Interviewer: How does an antibody grip a site where acidic loops, which favor water, lie beside aromatic side chains, which favor burial? That is the problem posed by this GTP cyclohydrolase from Lactobacillaceae.

The target sequence is: MFDQDEERFATLGLAAKLPSAVIDGIWDIIDQNLKGVVRLPRVLQFALIARNGQVTVAFDAQHDAIMEFDLPVNYQREFPETVAVLDDGQYQTMMLMDELSV

The starting antibody Fv is: VH: EVQLVQSGAEVKKPGASVKVSCKASGYTFSYSFLHWVRQAPGQGLEWIGGIRRYGGYTKYRQKFQGRVTMTADTSTSTVYMELSSLRSEDTAVYYCARLVVRSYTPNPGTPSQVWGQGTLVTVSS VL: DVQVTQSPSSLSASVGDRVTITCRSSQSIDDPDYPARFSWYLHKPGKAPQLLIYETSNRLSGVPDRFSGSGSGTDFTLTISSLQPEDFATYYCMQKYKGHYTFGQGTKVEIK

Folding the sequences together gives this model.
């Protein structure tokens, strides 16, 4: 799952609330830090945390391990608290949690 | 509306290289692949490969490994396909295309495939 | 990369005929949770390929009801239930497998 060869998307709803630097950062975390390191379910959830005025991305790996990644992007109150990424076997889509009705 | 606009026709000699451009307008394709497909005269369609604009991740049909290079310029929303060591059998119309086929995504403004107008590359001595 | 064998290579039919085109893949792509990644295209000279059917049986918006797709495992079929004059074209199937795309060789449909 989350093979780099597959098509990727960010929803319009997410892109309206999140700058590309954060969206790009989450894709990089999946590819560079999570894939091959931890088991990835079909739905990934990332929390966006304010830390020192900047965005920290938190991922709850199985076995009660929390992984955190600092992004060099200023935090904004309007950012969603959680971002979902779904691999449906054909597409990988980053979206708002309320868009995950599939 | 989304459009893919390709560079103009090229005439090349065997052994040369060609670089075809494809500019996206009306929409960013940052996270999806932009694909290249060709059709030689009297032949069927052949997928060459694709590039994800963000990060420059590429994938190529094995037949083209070592002869094709795809690159992206994020500042201009343009991707390039360069094919080297050209032969007469590389004479074809080259299309760039967004091959997403499902309209199911939570982002319904992206569901249809988009094809460029095609670029004729002629390889002759 | 997978191989996709398309048949027939050409056919002649009259307006109103039922036309059937088949593709066979070298790799089974059945997934119990998801439709097979198999598509059908119409291609006319001087134009870009036009998608008709995606995910085996889903008609793209604006494609007439006379076009239908079916199949599973390695065998996939495009059916035109009542051939119309505008359906004279070359048809291609395409399989997506592990992020790579493979077209069938094409079927030229000629109107008698």
């Amino acid at each position: 799952m989350f093979d780099q060869d597959e098509e990727r998307f960010a929803t319009l709803g997410l892109a309206a609330k999140l700058p590309s630097a954060v969206i790009d950062g989450i894709w990089d975390i999946i590819d560079q830090n999570l894939k091959g390191v931890v088991r990835l379910p079909r739905v990934l959830q990332f929390a966006l945390i304010a830390r020192n005025g900047q965005v920290t991305v938190a991922f709850d790996a199985q076995h009660d391990a929390i992984m955190e990644f600092d992004l060099p992007v200023n935090y904004q109150r309007e950012f969603p608290e959680t971002v979902a990424v779904l691999d449906d076997g054909q597409y990988q889509t980053m979206m708002l949690m309320d868009e995950l009705s599939v | 509306e989304v459009q893919l606009v390709q560079s103009g026709a090229e005439v090349k000699k065997p052994g040369a290289s060609v670089k075809v451009s494809c500019k996206a307008s009306g929409y960013t394709f940052s996270y999806s692949f932009l694909h290249w497909v060709r059709q030689a005269p009297g032949q069927g369609l052949e997928w060459i490969g694709g590039i994800r604009r963000y990060g420059g991740y590429t994938k190529y049909r094995q037949k083209f490994q070592g002869r094709v290079t795809m690159t992206a310029d994020t500042s201009t929303s343009t991707v390039y396909m360069e094919l080297s060591s050209l032969r007469s059998e590389d004479t074809a119309v080259y299309y760039c295309a967004r091959l997403v086929v499902r309209s199911y995504t939570p982002n319904p403004g992206t569901p249809s495939q988009v094809w460029g107008q095609g670029t004729l590359v002629t390889v002759s001595s | 990369d997978v191989q996709v064998t398309q048949s027939p290579s050409s056919l002649s039919a009259s307006v109103g005929d039922r036309v059937t085109i088949t593709c066979r893949s070298s790799q089974s792509i059945d997934d119990p949770d998801y439709p097979a990644r198999f598509s059908w295209y119409l291609h006319k000279p001087g134009k870009a390929p036009q998608l008709l059917i995606y995910e085996t049986s889903n008609r793209l918006s604006g494609v007439p009801d006379r076009f239908s797709g079916s199949g599973s495992g390695t065998d996939f079929t495009l059916t035109i239930s009542s051939l119309q004059p505008e359906d004279f074209a070359t048809y291609y199937c395409m399989q997506k497998y592990k992020g790579h795309y493979t077209f069938g060789q094409g079927t030229k449909v000629e109107i008698k």

Designer: Every structure and change in binding here is computed, not measured. Numbering runs sequentially along each chain, and I call the antibody's residues heavy or light. In the starting model, heavy CDR-H1 and CDR-H2 follow the target from Gln4 to Ala10 and reach the helix carrying Asp24. CDR-H3 and the light chain meet the target loop from Asp88 to Tyr91.

Interviewer: What is the net effect of heavy R52L on binding?

Designer: A large predicted loss, so the starting design remains the incumbent, our best so far. Heavy Arg52 in CDR-H2 hydrogen-bonds to the backbone of target Gln4 and Glu6, despite the like charge of target Arg8 nearby. Leucine's side chain cannot make those bonds, a plausible cause, though the mutant cannot be placed reliably on the target.

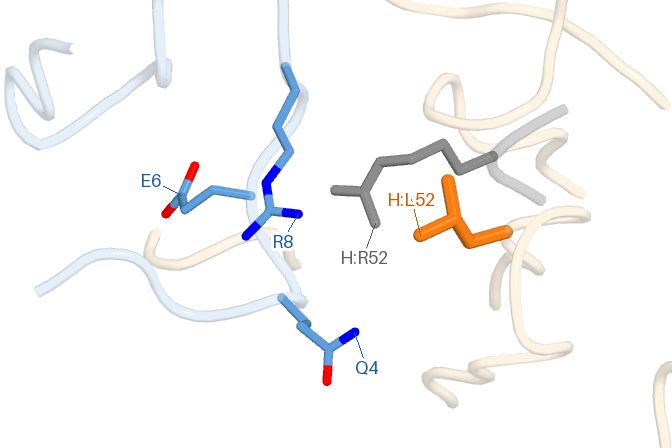
Heavy R52L near target Gln4, Glu6 and Arg8, with the old side chain gray, the new one orange and target residues blue. Throughout, dashed lines are the polar contacts of just the one model drawn; the text follows the consensus of the predictions, so the two can differ.

Interviewer: Is light R37G a neutral change?

Designer: Yes, it is predicted to be neutral, and it is not kept. Light Arg37 in CDR-L1 forms a salt bridge with target Glu6 and bonds to the Gly89 backbone. Both go, as do some CDR-H1 contacts, but the backbones of light Gly37 and Pro35 now bond to target Gln90, which may compensate.

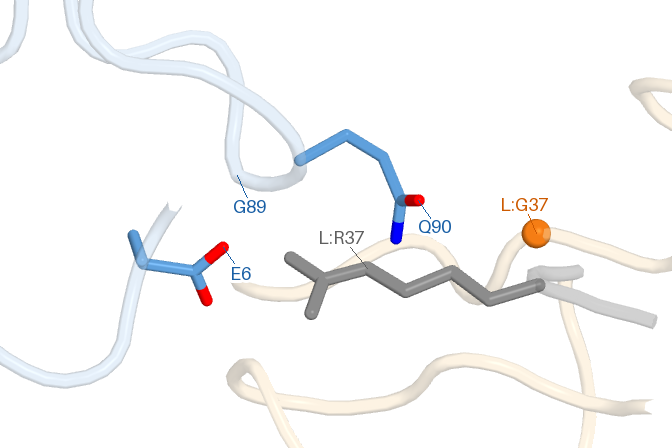
Light R37G with target Glu6, Gly89 and Gln90.

Interviewer: Does the heavy R102K mutant bind more tightly than the incumbent?

Designer: No, about as tightly in the prediction, so arginine stays. At this CDR-H3 position, lysine preserves the packing and backbone hydrogen bond with target Tyr91 but loses the salt bridge to Asp88. That suggests the bridge contributes little.

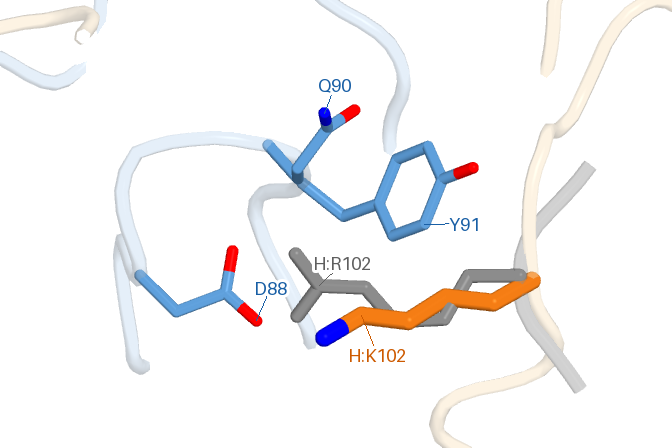
Heavy R102K with target Asp88, Gln90 and Tyr91.

Interviewer: Light E55T: good idea or bad idea for binding?

Designer: Neither, really. Predicted binding holds steady, and the incumbent stands. Light Glu55 in CDR-L2 rests against target Gln90, whereas the shorter threonine hydrogen-bonds to it. A negative charge seems unnecessary here.

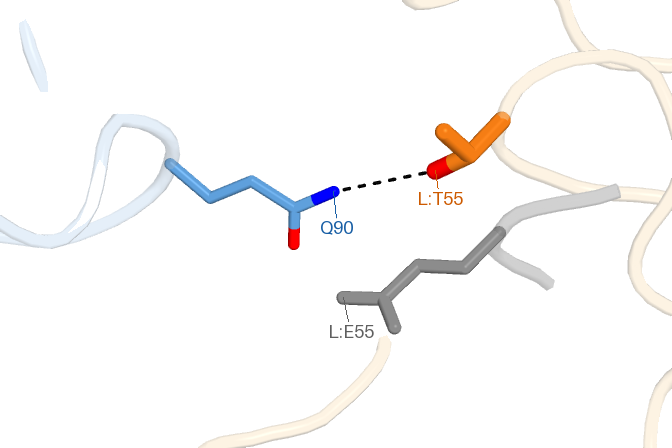
Light E55T with target Gln90.

Interviewer: With leucine there instead, does light E55L hold the target more tightly?

Designer: No, modelled binding is far weaker. Leucine still lies against target Gln90, and heavy Tyr54 even gains a bond to the target Asp24 backbone, so the contacts do not explain the loss. Since glutamate and threonine both serve, I infer that this spot prefers a polar side chain.

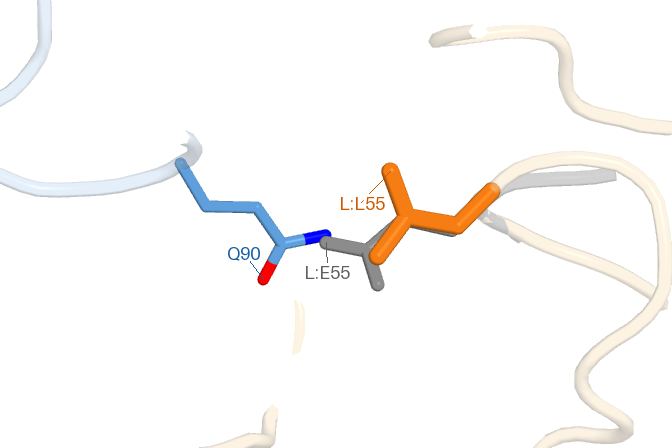
Light E55L with target Gln90, the old binder laid onto the new pose.

Interviewer: What does heavy F33R do to binding overall?

Designer: It brings a predicted net loss. Heavy Phe33 in CDR-H1 lies across target Asp5, Glu6 and Glu7. Arginine keeps the backbone bond to Glu7 and adds a bond to the Asp5 backbone, but packs only against Asp5, and heavy Arg52 loses its bond to target Glu6. Even on this acidic stretch, a ring's broad face may be worth more than a positive charge.

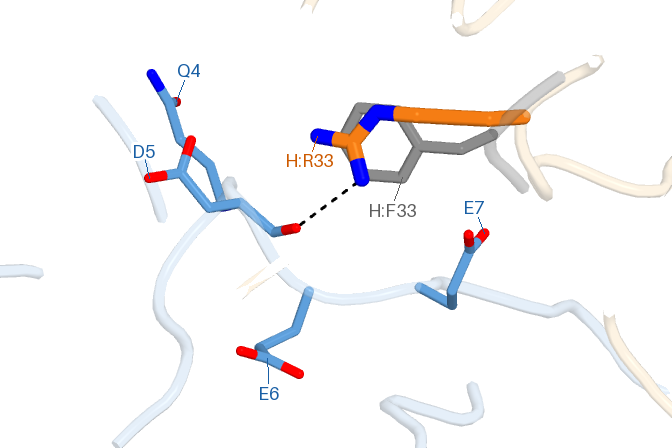
Heavy F33R with target Gln4 through Glu7.

Interviewer: Is heavy Y57F together with heavy R102S neutral?

Designer: No, the pair is predicted to be strongly detrimental. Phenylalanine lacks the hydroxyl with which heavy Tyr57 can bond to target Asp5, and serine lacks the reach and charge that heavy Arg102 brings to target Tyr91 and Asp88. The mutant has no trustworthy pose, and I cannot divide the blame between the mutations.

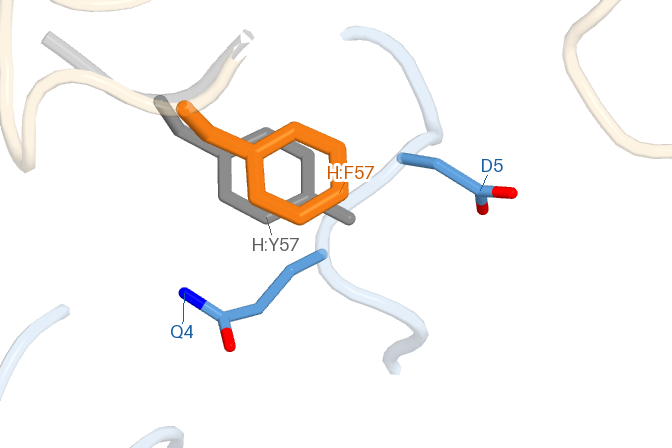
Heavy Y57F with target Gln4 and Asp5.

Interviewer: Does light K96L bind more tightly than the incumbent?

Designer: No, it is expected to bind about equally, and is set aside. Light Lys96 in CDR-L3 forms a salt bridge with target Glu6, while leucine contacts Tyr91 instead. Light Arg37 also loses its bridge to that glutamate, but CDR-H3 gains contacts with target Glu7, Phe9 and Thr93. These may offset the lost charge pairs.

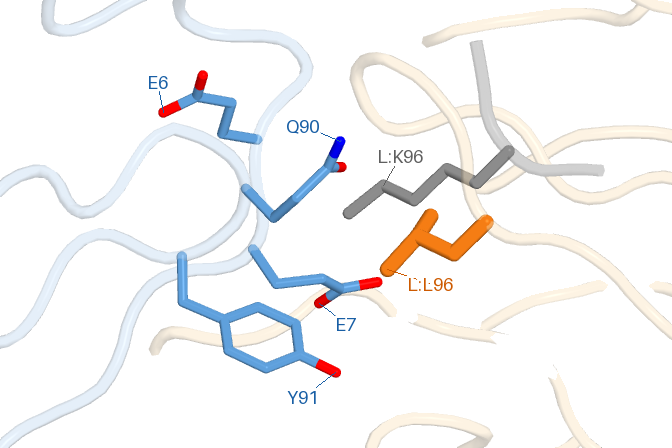
Light K96L with target Glu6, Glu7, Gln90 and Tyr91.

Interviewer: Heavy P108L: good idea or bad?

Designer: Good idea: predicted affinity rises, and this becomes the incumbent. Heavy Pro108 in CDR-H3 has no lasting contact with the target, whereas leucine packs against target Phe9. Next door, heavy Asn107 gains a backbone-to-backbone bond with target Leu12 and a hydrogen bond to Glu99. Covering an aromatic ring with a nonpolar side chain probably helps, and removing proline may also let the loop settle.

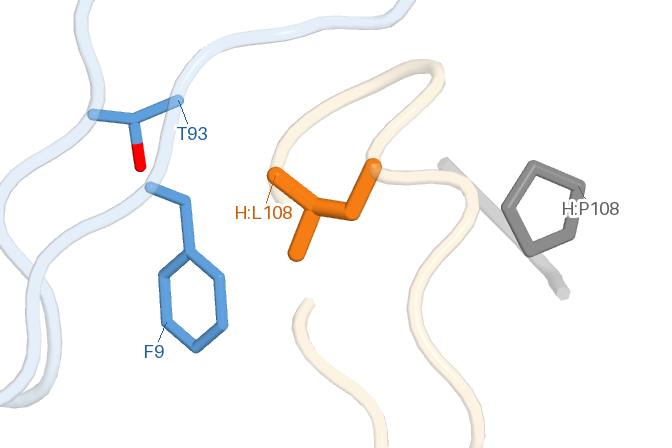
Heavy P108L with target Phe9 and Thr93, the old binder laid onto the new pose.

Interviewer: Does the mutant combining heavy F33W and heavy N107L grip the target more tightly than that?

Designer: No, computed binding is much weaker. Tryptophan retains phenylalanine's packing and adds bonds to the backbone of target Asp5 and Glu6, but heavy Arg52 and light Gly99 lose their bonds to that glutamate. Heavy Leu107 keeps the backbone pairing with target Leu12 but replaces a hydrogen bond to Glu99 with nonpolar contact. Either mutation, or both, could be responsible.

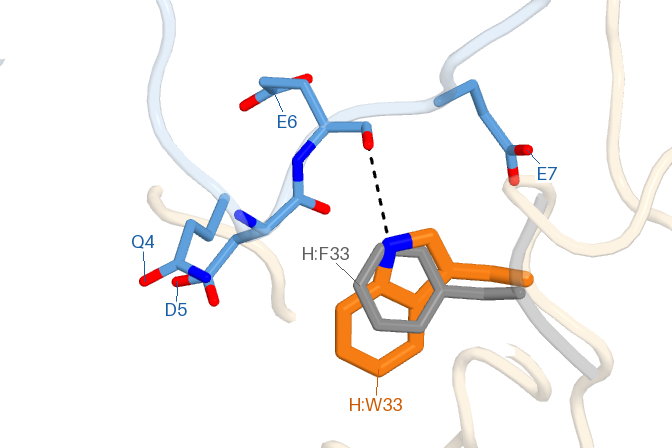
Heavy F33W with target Gln4 through Glu7.

Interviewer: What is the net effect of heavy Y31R?

Designer: A net loss in predicted binding. Heavy Tyr31 in CDR-H1 nestles against target Arg8, Ile23, Asp24 and Trp27 and hydrogen-bonds to Asp24. Arginine still reaches Ile23 and Trp27 and makes a salt bridge with Asp24, but gives up the Arg8 contact. The charge pair apparently cannot replace the ring's fit between strand and helix.

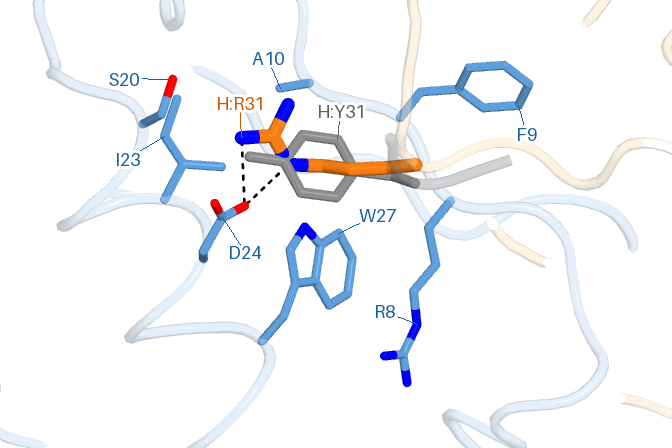
Heavy Y31R with target residues including Arg8, Ile23, Asp24 and Trp27.

Interviewer: Is light Y34N neutral as far as binding goes?

Designer: No, it is modelled as detrimental. Light Tyr34 in CDR-L1 leans on target Gly89, while the smaller asparagine finds no stable partner. Heavy Asn107 also loses its bonds to target Leu12 and Glu99, so part of the cost may arise elsewhere in the interface.

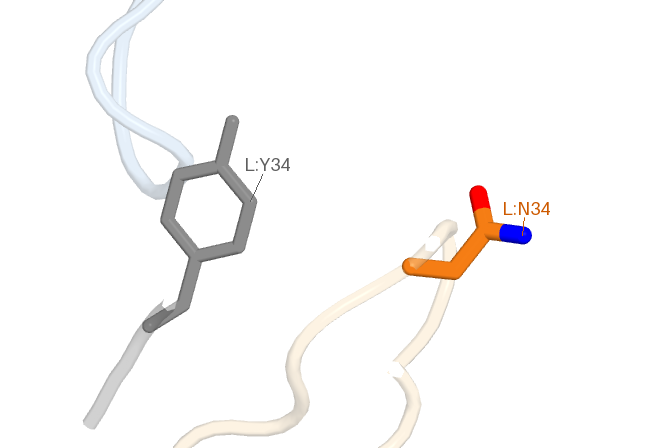
Light Y34N, the old binder laid onto the new pose, with no target residue drawn.

Interviewer: Does light Y34H bind more tightly than the incumbent?

Designer: No, about as tightly by prediction, so tyrosine stays. Histidine trades the contact with target Gly89 for one with Asp3. Taken with the asparagine result, this suggests that the position benefits from an aromatic ring able to reach the target.

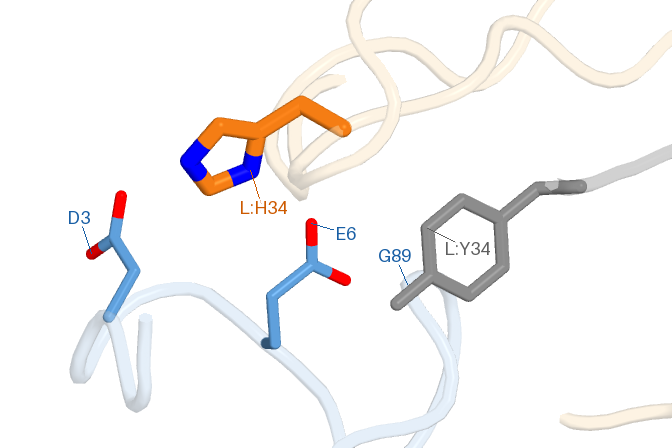
Light Y34H with target Asp3, Glu6 and Gly89, the old binder laid onto the new pose.

Interviewer: Is heavy G55N a good or a bad idea?

Designer: A good one. Expected affinity rises, and it joins heavy P108L in the incumbent. Heavy Gly55 in CDR-H2 has no regular target contact, and asparagine only grazes target Asp31. However, neighboring heavy Tyr54 gains a hydrogen bond to target Arg8 and packing against Trp27, and light Tyr34 bonds to the target Met1 backbone. The benefit may therefore be indirect, through the shape of the loop.

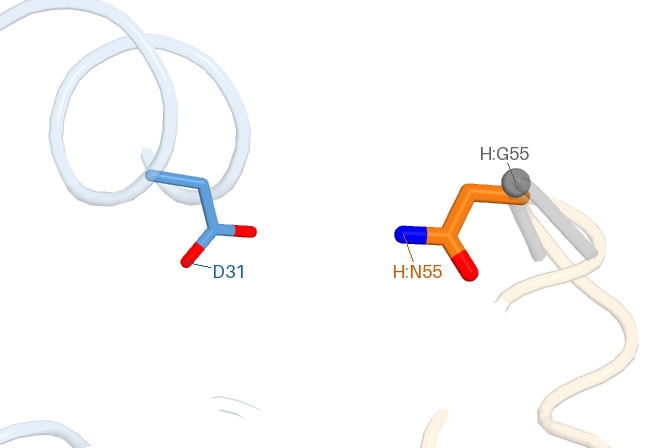
Heavy G55N with target Asp31.

Interviewer: Does heavy F33L tighten the hold on the target?

Designer: No, predicted binding is weaker. Leucine keeps the packing and backbone bond with target Glu7 but no longer covers Asp5, and heavy Tyr57 and Lys59 lose their hydrogen bonds to that aspartate. New polar contacts elsewhere do not appear to make up for it. As with arginine, the likely shortcoming is the lack of a flat ring spanning the loop.

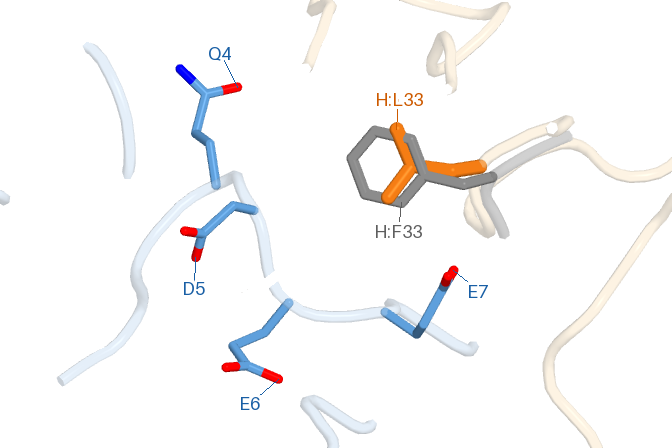
Heavy F33L with target Gln4 through Glu7.

Interviewer: What is the net effect of heavy F29D with heavy T105S?

Designer: A predicted net gain, and both enter the incumbent. Heavy Phe29 in CDR-H1 makes no persistent target contact, while aspartate just brushes target Arg8 and Phe9. Heavy position 105 in CDR-H3 has no steady partner as either threonine or serine. Light Tyr34 gains a bond to the target Asp3 backbone. A negative charge near target Arg8 could help, but the contacts explain little, and neither mutation can be credited alone.

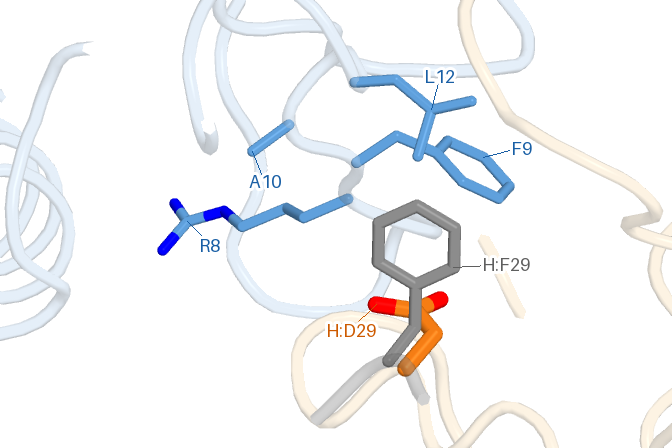
Heavy F29D with target Arg8, Phe9, Ala10 and Leu12.

Interviewer: Is heavy V101L a neutral change?

Designer: Yes, neutral in the model, so valine remains. Heavy Val101 in CDR-H3 bonds through its backbone to target Tyr91, which leucine only skims. Heavy Asn107 also loses its pairing with target Leu12. A new salt bridge from light Lys98 to target Asp3, and light Tyr34 resting on target Gly89, may balance those losses.

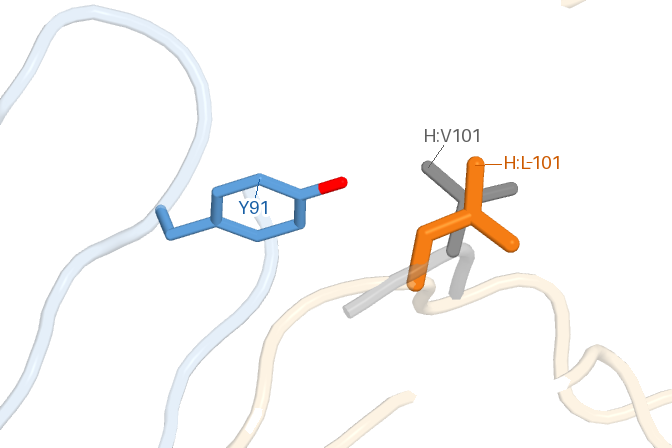
Heavy V101L with target Tyr91.

Interviewer: Does heavy N55F with heavy V101Y bind more tightly than the incumbent?

Designer: No, far less tightly, according to the prediction. Heavy Asn55 lightly touches target Gln4 in the incumbent, whereas phenylalanine packs against Asp28. Heavy Tyr101 loses valine's backbone bond and scarcely meets target Tyr91. Despite some new contacts, heavy Tyr31, Ser32 and Phe33 lose their hydrogen bonds to target Asp24, Arg8 and Glu7, respectively. The added bulk may shift CDR-H1 out of register, though I cannot say which mutation matters more.

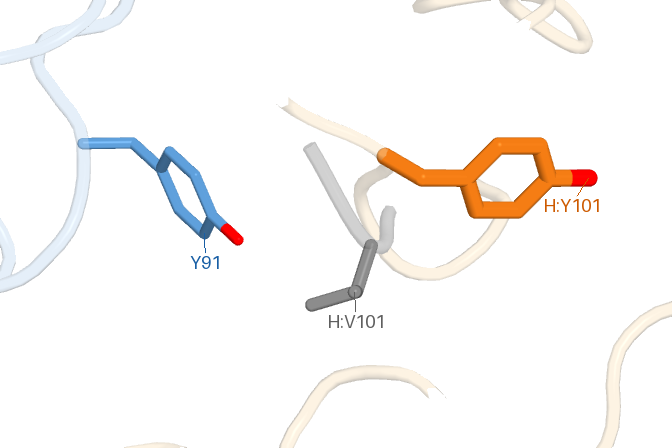
Heavy V101Y with target Tyr91.

Interviewer: Which design comes out best overall?

Designer: The one carrying heavy F29D, G55N, T105S and P108L, with the light chain unchanged. It is predicted to bind far better than the start, and its interface is modelled with confidence.

Its sequence is: VH: EVQLVQSGAEVKKPGASVKVSCKASGYTDSYSFLHWVRQAPGQGLEWIGGIRRYNGYTKYRQKFQGRVTMTADTSTSTVYMELSSLRSEDTAVYYCARLVVRSYSPNLGTPSQVWGQGTLVTVSS VL: DVQVTQSPSSLSASVGDRVTITCRSSQSIDDPDYPARFSWYLHKPGKAPQLLIYETSNRLSGVPDRFSGSGSGTDFTLTISSLQPEDFATYYCMQKYKGHYTFGQGTKVEIK

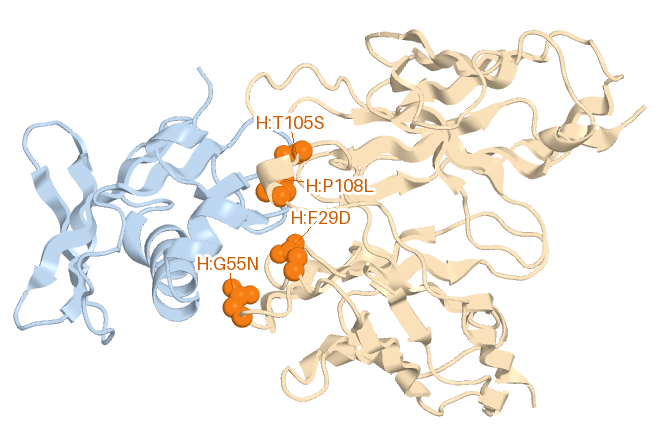
The whole final complex, with the target pale blue, the binder pale orange and side chains that differ from the start as orange spheres.

Interviewer: So what does this target want from a binder?

Designer: The predictions favor aromatic packing supported by hydrogen bonds to the target's backbone. That means tyrosine at heavy 31 against the target helix, phenylalanine at heavy 33 across the acidic loop, and arginine at heavy 52 bonding to that loop's backbone, with heavy Ser32 paired to target Arg8. They also favor leucine at heavy 108 over target Phe9, asparagine at heavy 55, and heavy Asp29 with Ser105 as a pair. In the light chain, they prefer a polar residue at 55 beside target Gln90 and a ring at 34.

The salt bridges from light 37, light 96 and heavy 102 look replaceable, and swapping the ring at heavy 31 or 33 for arginine lowers predicted binding despite the acidic partners. The predictions also argue against leucine at heavy 33, heavy 52 or light 55. Three heavy-chain combinations are disfavored, with the individual blame unresolved: Y57F with R102S, F33W with N107L, and N55F with V101Y.